# Refining a minibinder against a bacterial protein tyrosine phosphatase

A tyrosine stands out on a loop of this bacterial protein tyrosine phosphatase, in a short stretch of proline and aromatic residues. Nearby, an aspartate in the same loop and the acidic face of a helix add negative charge. Nothing here is measured in a lab: every structure and every outcome is computed.

Target sequence: MAERVRPRVLFLCTHNAGRSQMAMGYFAHLAGDRASVFSGGSEPAAQVNPAAVAAMAEVGIDIAHARPRRWTDAIVEAADVVVSMGCGDTCPYFPGKRYENWDLADPAGLGVDAVRPIRDDIERRVRVLLAELGLSPASG

Starting binder, 78 residues: QTFEITARFVKEYLERARKAGLLDEELERILRRIYEALKRGEKKGRLIIRDNRVKMKFPGKNIIFPASERERLLELLQ

Here is the predicted structure of the unmutated complex.
Amino acid sequence: MAERVRPRVLFLCTHNAGRSQMAMGYFAHLAGDRASVFSGGSEPAAQVNPAAVAAMAEVGIDIAHARPRRWTDAIVEAADVVVSMGCGDTCPYFPGKRYENWDLADPAGLGVDAVRPIRDDIERRVRVLLAELGLSPASG
Amino acid sequence: QTFEITARFVKEYLERARKAGLLDEELERILRRIYEALKRGEKKGRLIIRDNRVKMKFPGKNIIFPASERERLLELLQ
């Protein structure tokens, strides 16, 4: 069999502190070694959003050590799938690359209660994306 | 290896790429927005050619074309 290429998935938002970190965390948790996952922001924050850390910890996913970073053309070019969650038109467009836009509320400045529905929406979208990529998570 | 692009350049690329079946919906939307901005003289764009890569740089949006499009884009500069 030909060597299987692991999909490279990139999650982008404005600050790389909430939405894209939660999405990266959920995707990595569910995909394991079957895919590579990255994230970035157009205006990275100093740290991951504490409410996002707390919300993800509630579902057993640790994102506390993540560091927000700015995406680069090289990271976008390397991705097979680019998912934007609020960094809009600043991301360069590579024709033929799969781009998705997830219309998600910005968790910045919100408490854990308000972040939970955003986290749950992200889980649902991540599971759909995994299924589309043929990477449905194992039971448990 | 940098060229200023014009509204005519973008319009001609759109027409040729559509006929060749090379436009996806998002690329077409991006290029039409660039075309309208160039037509009104609001912004300027550049086509940059390096290492067999072609990048269209426009304020607020860059397009990095695959190598297979290099020849088509170069033909429109002549």
């Amino acid at each position: 069999m030909a060597e299987r290429v692991r999909p490279r998935v990139l999650f982008l938002c404005t600050h790389n502190a909430g939405r894209s970190q939660m999405a990266m965390g959920y995707f990595a948790h569910l995909a394991g070694d079957r895919a590579s996952v990255f994230s970035g922001g157009s205006e990275p924050a100093a740290q991951v959003n504490p409410a996002a850390v707390a919300a993800m910890a509630e579902v057993g996913i640790d994102i506390a050590h993540a560091r927000p970073r700015r995406w680069t053309d090289a990271i976008v070019e390397a991705a097979d799938v680019v998912v934007s969650m609020g960094c809009g038109d600043t991301c360069p467009y590579f024709p033929g690359k799969r781009y998705e836009n997830w219309d998600l509320a910005d968790p910045a400045g919100l408490g854990v209660d308000a972040v939970r529905p955003i986290r749950d929406d992200i889980e649902r979208r991540v599971r759909v994306l995994l299924a589309e990529l043929g990477l449905s998570p194992a039971s448990g | 290896q940098t060229f200023e692009i014009t509204a005519r350049f973008v319009k001609e690329y759109l027409e040729r790429a559509r006929k060749a079946g090379l436009l996806d919906e998002e690329l077409e939307r991006i290029l039409r927005r660039i075309y309208e901005a160039l037509k009104r003289g609001e912004k300027k764009g550049r086509l940059i050619i390096r290492d067999n890569r072609v990048k269209m740089k426009f304020p607020g949006k860059n397009i990095i074309f695959p190598a297979s499009e290099r020849e088509r884009l170069l033909e429109l500069l002549q």

At the start, the binder's fourth strand runs along the target loop, with the backbones of its Asn62 and Ile64 hydrogen bonded to that of the target's Tyr93. The binder's Arg53 and Lys55 form salt bridges with the target's Glu77 and Asp73, respectively. Each design is made from the best design so far, and its substitutions, always in the binder, are carried forward only where stated.

## R29E, K44Q and K61R

The binder's Lys61 lies against the target's Asp89 and hydrogen bonds to the backbone of Cys91, while Arg29 and Lys44 make no lasting contact. With these substitutions, predicted binding comes out weaker than for the starting design. No reliable pose emerges. Losing positive charge may be unhelpful near an acidic site, but no single substitution can be blamed.

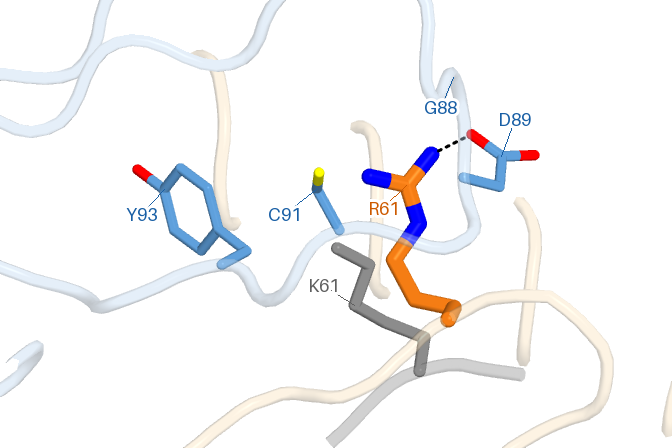
K61R near the target's Asp89, Cys91 and Tyr93, with the old side chain gray, the new one orange and target residues blue. Dashes in these pictures mark polar contacts in a single prediction; a bond that most other predictions lack is treated as absent in the text.

## D24N, L27A and K61F

The binder's Asp24 hydrogen bonds to the target's Tyr93, Leu27 rests on Tyr93 and Pro95, and Lys61 reaches Asp89 and Cys91. The predicted outcome is a gain in binding, and all three substitutions are carried forward.

The pose shifts. Asn24, Ala27 and Phe61 all touch Tyr93, with Asn24 also hydrogen bonding to it through the backbone. The binder's Leu22 gains a backbone hydrogen bond with the target's Gly96, while Glu26 and Ile30 leave Tyr93 and Lys55 loses its salt bridge. Neutral groups plausibly make a better cradle for the tyrosine ring, though the credit belongs to the set.

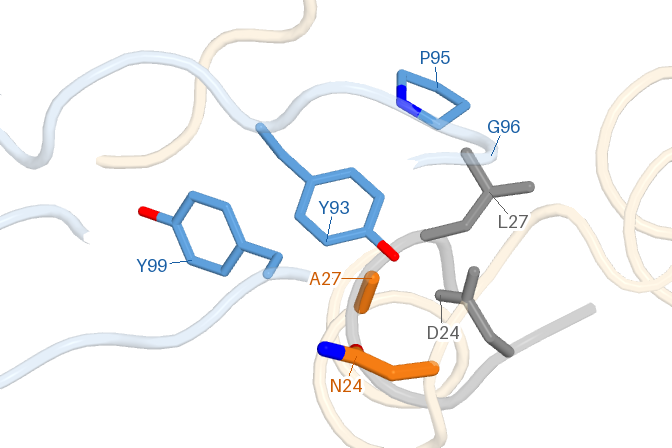
D24N and L27A beside the target's Tyr93, Pro95, Gly96 and Tyr99.

## D51S, K55E and I64R

The binder's Asp51 and Lys55 lie near the target's Asp73, and Ile64 nestles against Trp71, Pro92 and Phe94. For this variant, predicted affinity falls sharply, and its placement is uncertain. Removing the repulsion at Asp51 could help, but K55E brings another acid toward Asp73 and I64R puts a charge on a nonpolar patch.

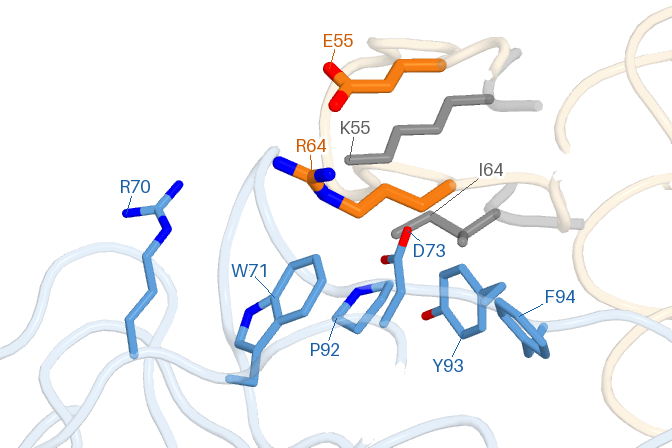
I64R and K55E with the target's Trp71, Asp73, Pro92 and Phe94.

## I63M

The binder's Ile63 rests on the target's Pro95. With I63M, predicted binding comes out about equal to the best design so far, which stays unchanged. The longer, flexible methionine touches Tyr93 as well as Pro95, and Lys55 regains its salt bridge. Added contacts evidently need not improve a design.

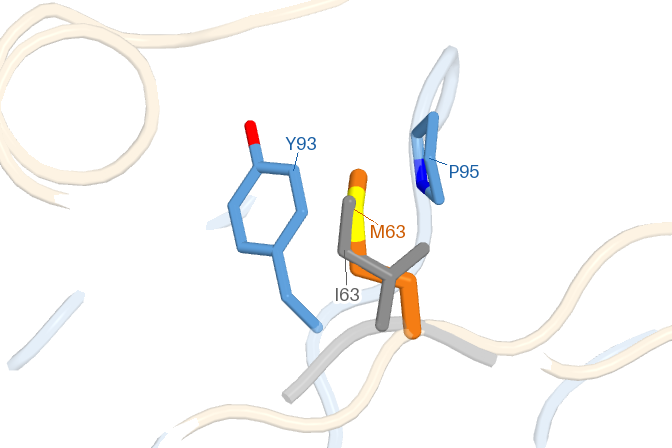
I63M beside the target's Tyr93 and Pro95.

## F3L, N24D and F61K

The binder's Asn24 and Phe61 both touch the target's Tyr93, while Phe3 is off the interface. The computed outcome is a large loss of binding, with no dependable pose. Restoring the original charges around the tyrosine may spoil the shifted arrangement, although F3L could also disturb the fold.

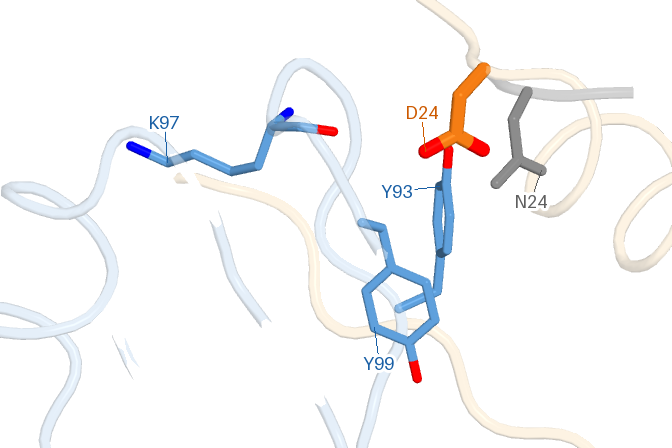
N24D near the target's Tyr93, Lys97 and Tyr99, with the variant laid onto the earlier pose.

## I49V, R53F and I64F

The binder's Arg53 forms salt bridges with the target's Asp73 and Glu77, Ile64 occupies the nonpolar patch, and Ile49 has no regular partner. For this variant, predicted affinity drops steeply, and the complex is poorly defined. Phenylalanine cannot replace arginine's charge pairing, which is one likely cost among the three changes.

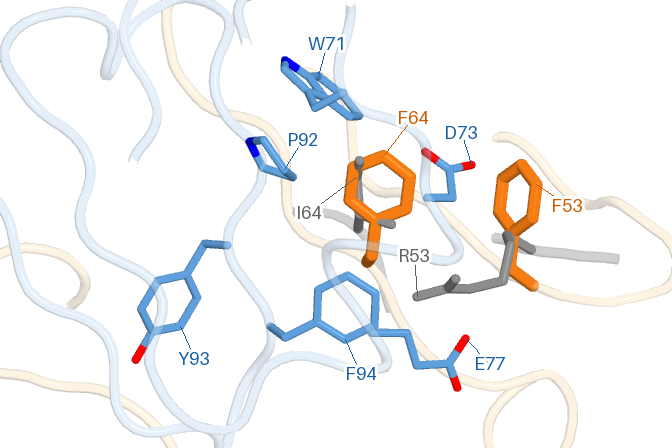
I64F and R53F with the target's Trp71, Asp73, Glu77 and Phe94.

## G60N, F61L and F65R

The binder's Phe61 leans on the target's Tyr93, while Gly60 grazes Asp89 and Phe65 grazes Pro95. With these substitutions, predicted binding comes out much weaker, and no convincing pose is found. Losing two aromatic rings and a flexible glycine could harm either the interface or the strand's shape.

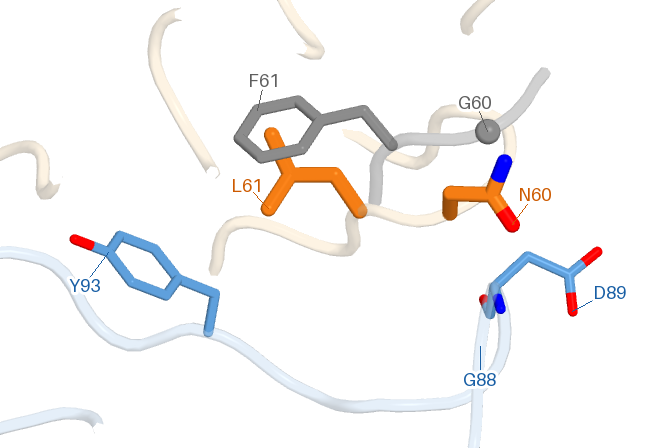
F61L and G60N near the target's Gly88, Asp89 and Tyr93.

## N62H

The binder's Asn62 sits against the target's Pro92 and pairs its backbone with Tyr93. The predicted outcome of N62H is a large loss of binding. There is no trustworthy pose to inspect, but the bulkier ring may not fit where the two backbones meet.

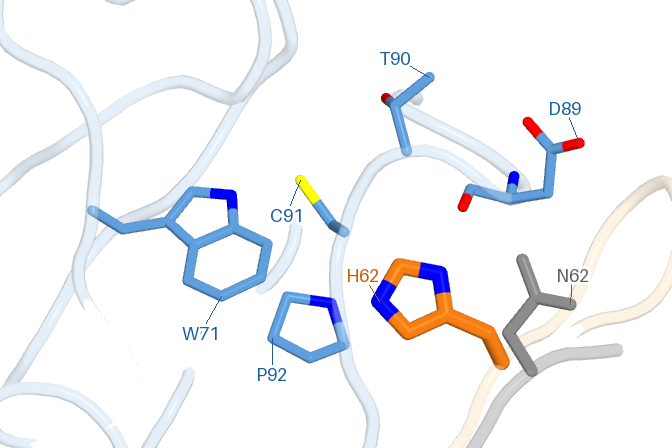
N62H near the target's Trp71, Cys91 and Pro92.

## L22F

The binder's Leu22 shares a backbone hydrogen bond with the target's Gly96. For the L22F variant, predicted affinity falls a long way, and the binder has no clear placement. Phenylalanine has the same backbone, so the cause is presumably the size or shape of its side chain.

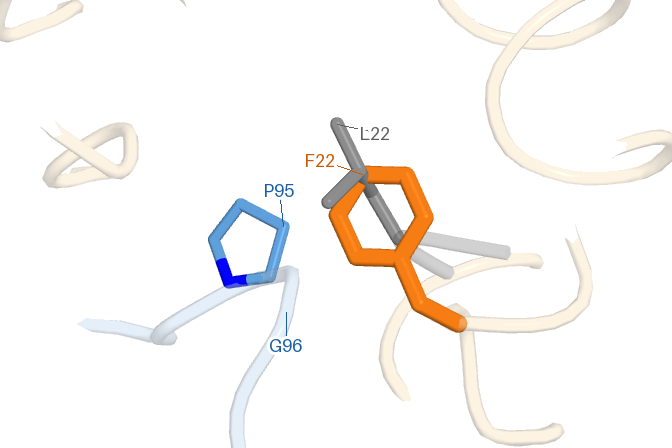
L22F beside the target's Pro95 and Gly96.

## I64F

The binder's Ile64 contacts the target's Trp71, Pro92 and Phe94 and pairs with the Tyr93 backbone. With I64F alone, predicted binding comes out weaker. Phe64 keeps all these partners, but the neighboring Asn62 loses Pro92. The patch may suit a compact, branched side chain better than a broad ring.

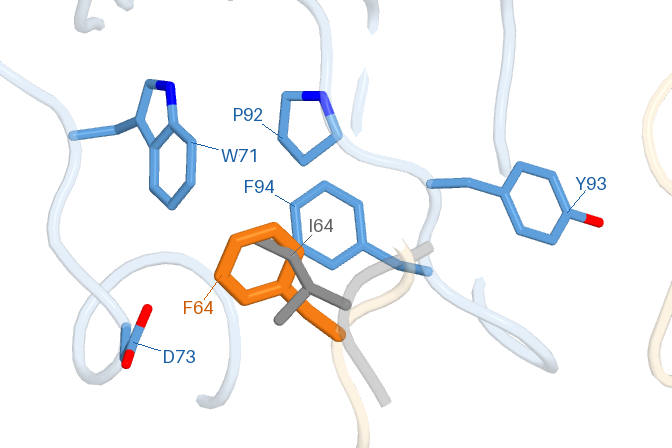
I64F among the target's Trp71, Pro92, Tyr93 and Phe94.

## Y13F, D51E and A67V

The binder's Tyr13 brushes the target's Pro95, Ala67 brushes Glu77, and Asp51 lies close to the like charge of Asp73. The modelled outcome is a large loss of binding, without a credible pose. Glutamate keeps the unfavorable charge and lengthens its reach, but such marginal contacts do not explain the size of the loss.

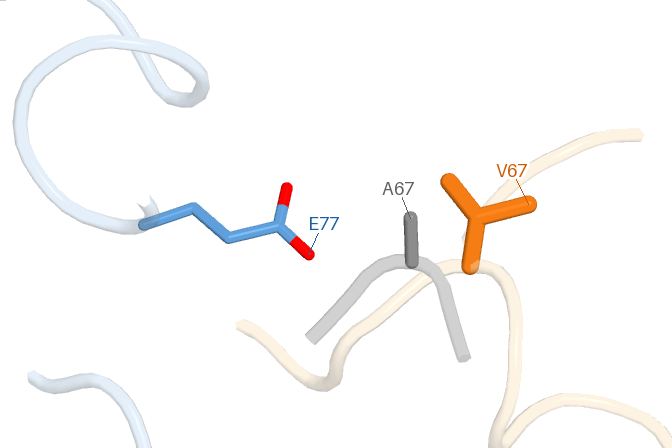
A67V beside the target's Glu77.

## E12L, E26K and I63M

The binder's Glu12 and Glu26 have no stable target contacts, and Ile63 rests on the target's Pro95. For this variant, predicted affinity rises greatly, and all three substitutions are carried forward.

Lys26 forms a salt bridge with the target's Asp89, Met63 spans Tyr93 and Pro95, and Leu12 stays off the interface. Since I63M alone made little difference, removing two acids and adding a lysine near Asp89 is an attractive explanation. However, neither E12L nor E26K is tested alone.

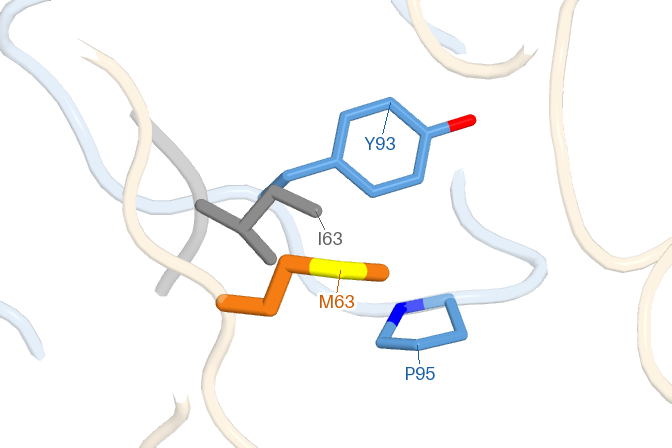
I63M against the target's Tyr93 and Pro95.

## N24D, F61K and I64P

The binder's Asn24, Phe61 and Ile64 all engage the target's Tyr93, the last through its backbone. With these substitutions, predicted binding comes out far weaker, and the pose is unresolved. Charges again flank the tyrosine, and proline lacks the backbone NH used in strand pairing, so either change may contribute.

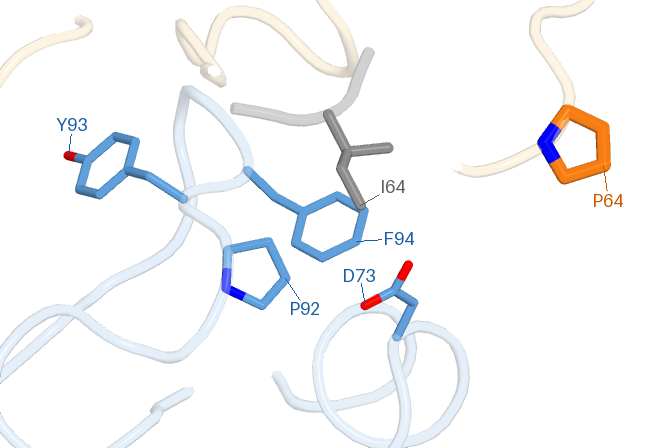
I64P near the target's Pro92, Tyr93 and Phe94, with the variant laid onto the earlier pose.

## L22F on the Lys26 background

The binder's Leu22 now touches the target's Pro95 as well as bonding to Gly96. The predicted outcome of L22F is a loss of binding, milder than before. Phe22 retains both interactions, so the contacts do not explain the loss, though leucine is preferred on both backgrounds.

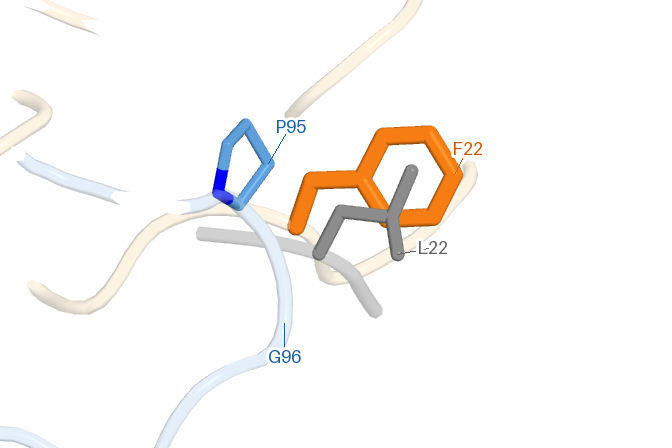
L22F next to the target's Pro95 and Gly96.

## Y13E, L22M and F65I

The binder's Leu22 and Phe65 lie against the target's Pro95, with Tyr13 at its fringe. For this variant, predicted affinity falls heavily, and no firm pose remains. All three changes alter the proline's surroundings, and a charged Glu13 may sit badly in that nonpolar setting.

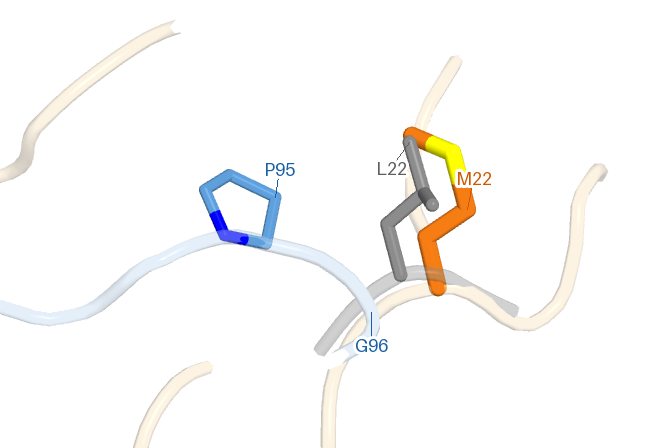
L22M near the target's Pro95 and Gly96, with the variant laid onto the earlier pose.

## P59G

The binder's Pro59 lies in the loop before the fourth strand, with no persistent target contact. With P59G, predicted binding comes out stronger, and the substitution is carried forward.

Gly59 also stays clear of the target, but contacts change elsewhere. The binder's Arg33 forms a salt bridge with the target's Asp89, Lys26 hydrogen bonds to the Gly88 backbone, and the Leu22 backbone bonds to Tyr93. Leu23 leaves Tyr93 and Ile64 leaves Pro92. A more flexible loop may let the binder settle into this arrangement.

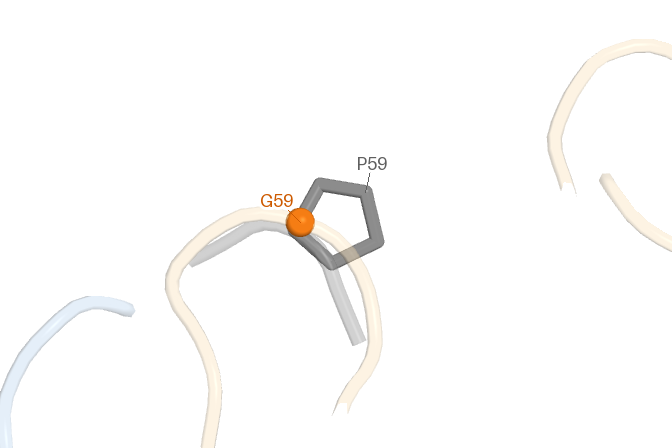
P59G, with the old binder laid onto the new pose and no target residue close enough to draw.

## Y13L, R33E and F61I

The binder's Arg33 pairs with the target's Asp89, Phe61 contacts Tyr93, and Tyr13 skims Pro95. The computed outcome is a large loss of binding, with no reliable placement. R33E turns an attraction into a likely repulsion and F61I removes a ring beside the tyrosine, but their effects cannot be separated.

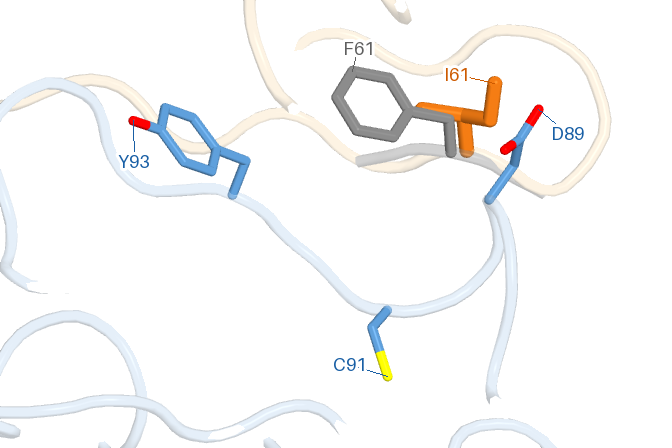
F61I near the target's Asp89, Cys91 and Tyr93, with the variant laid onto the earlier pose.

## What this target wants from a binder

The best design overall carries E12L, D24N, E26K, L27A, P59G, K61F and I63M. It is predicted to bind far better than the starting design, through a confidently modelled interface.

Final binder: QTFEITARFVKLYLERARKAGLLNEKAERILRRIYEALKRGEKKGRLIIRDNRVKMKFGGFNMIFPASERERLLELLQ

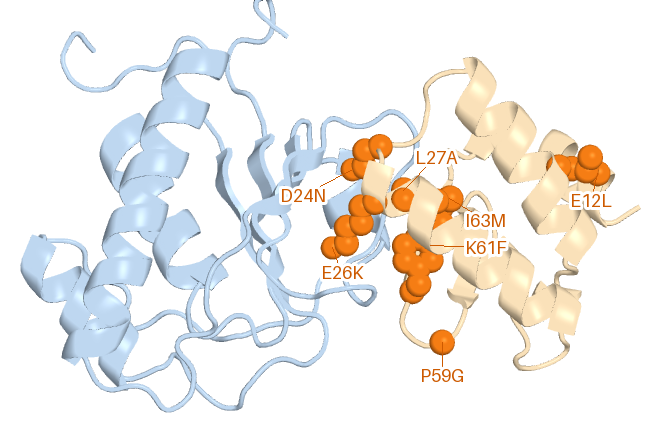
The final complex, with the target pale blue, the binder pale orange and side chains that differ from the start as orange spheres.

The predictions favor a binder that pairs its backbone with the target's Tyr93 through positions 62 and 64, and surrounds the ring with neutral residues: Asn24, Ala27, Phe61 and Met63. The binder's Leu22 and Phe65 cover the target's Pro95, and Ile64 lies against Val76 and Phe94. Single substitutions support asparagine at 62, leucine at 22, isoleucine at 64 and glycine at 59, while 63 accepts isoleucine or methionine.

Around that center, the predictions favor positive charge, with the binder's Lys26 and Arg33 toward the target's Gly88 and Asp89, and Arg53 and Lys55 toward Glu77 and Asp73. They disfavor the larger rings tried at 22, 62 and 64. On the less direct evidence of combined substitutions, they also argue against acids facing the target's acids, charges beside Tyr93, and arginine or proline at 64.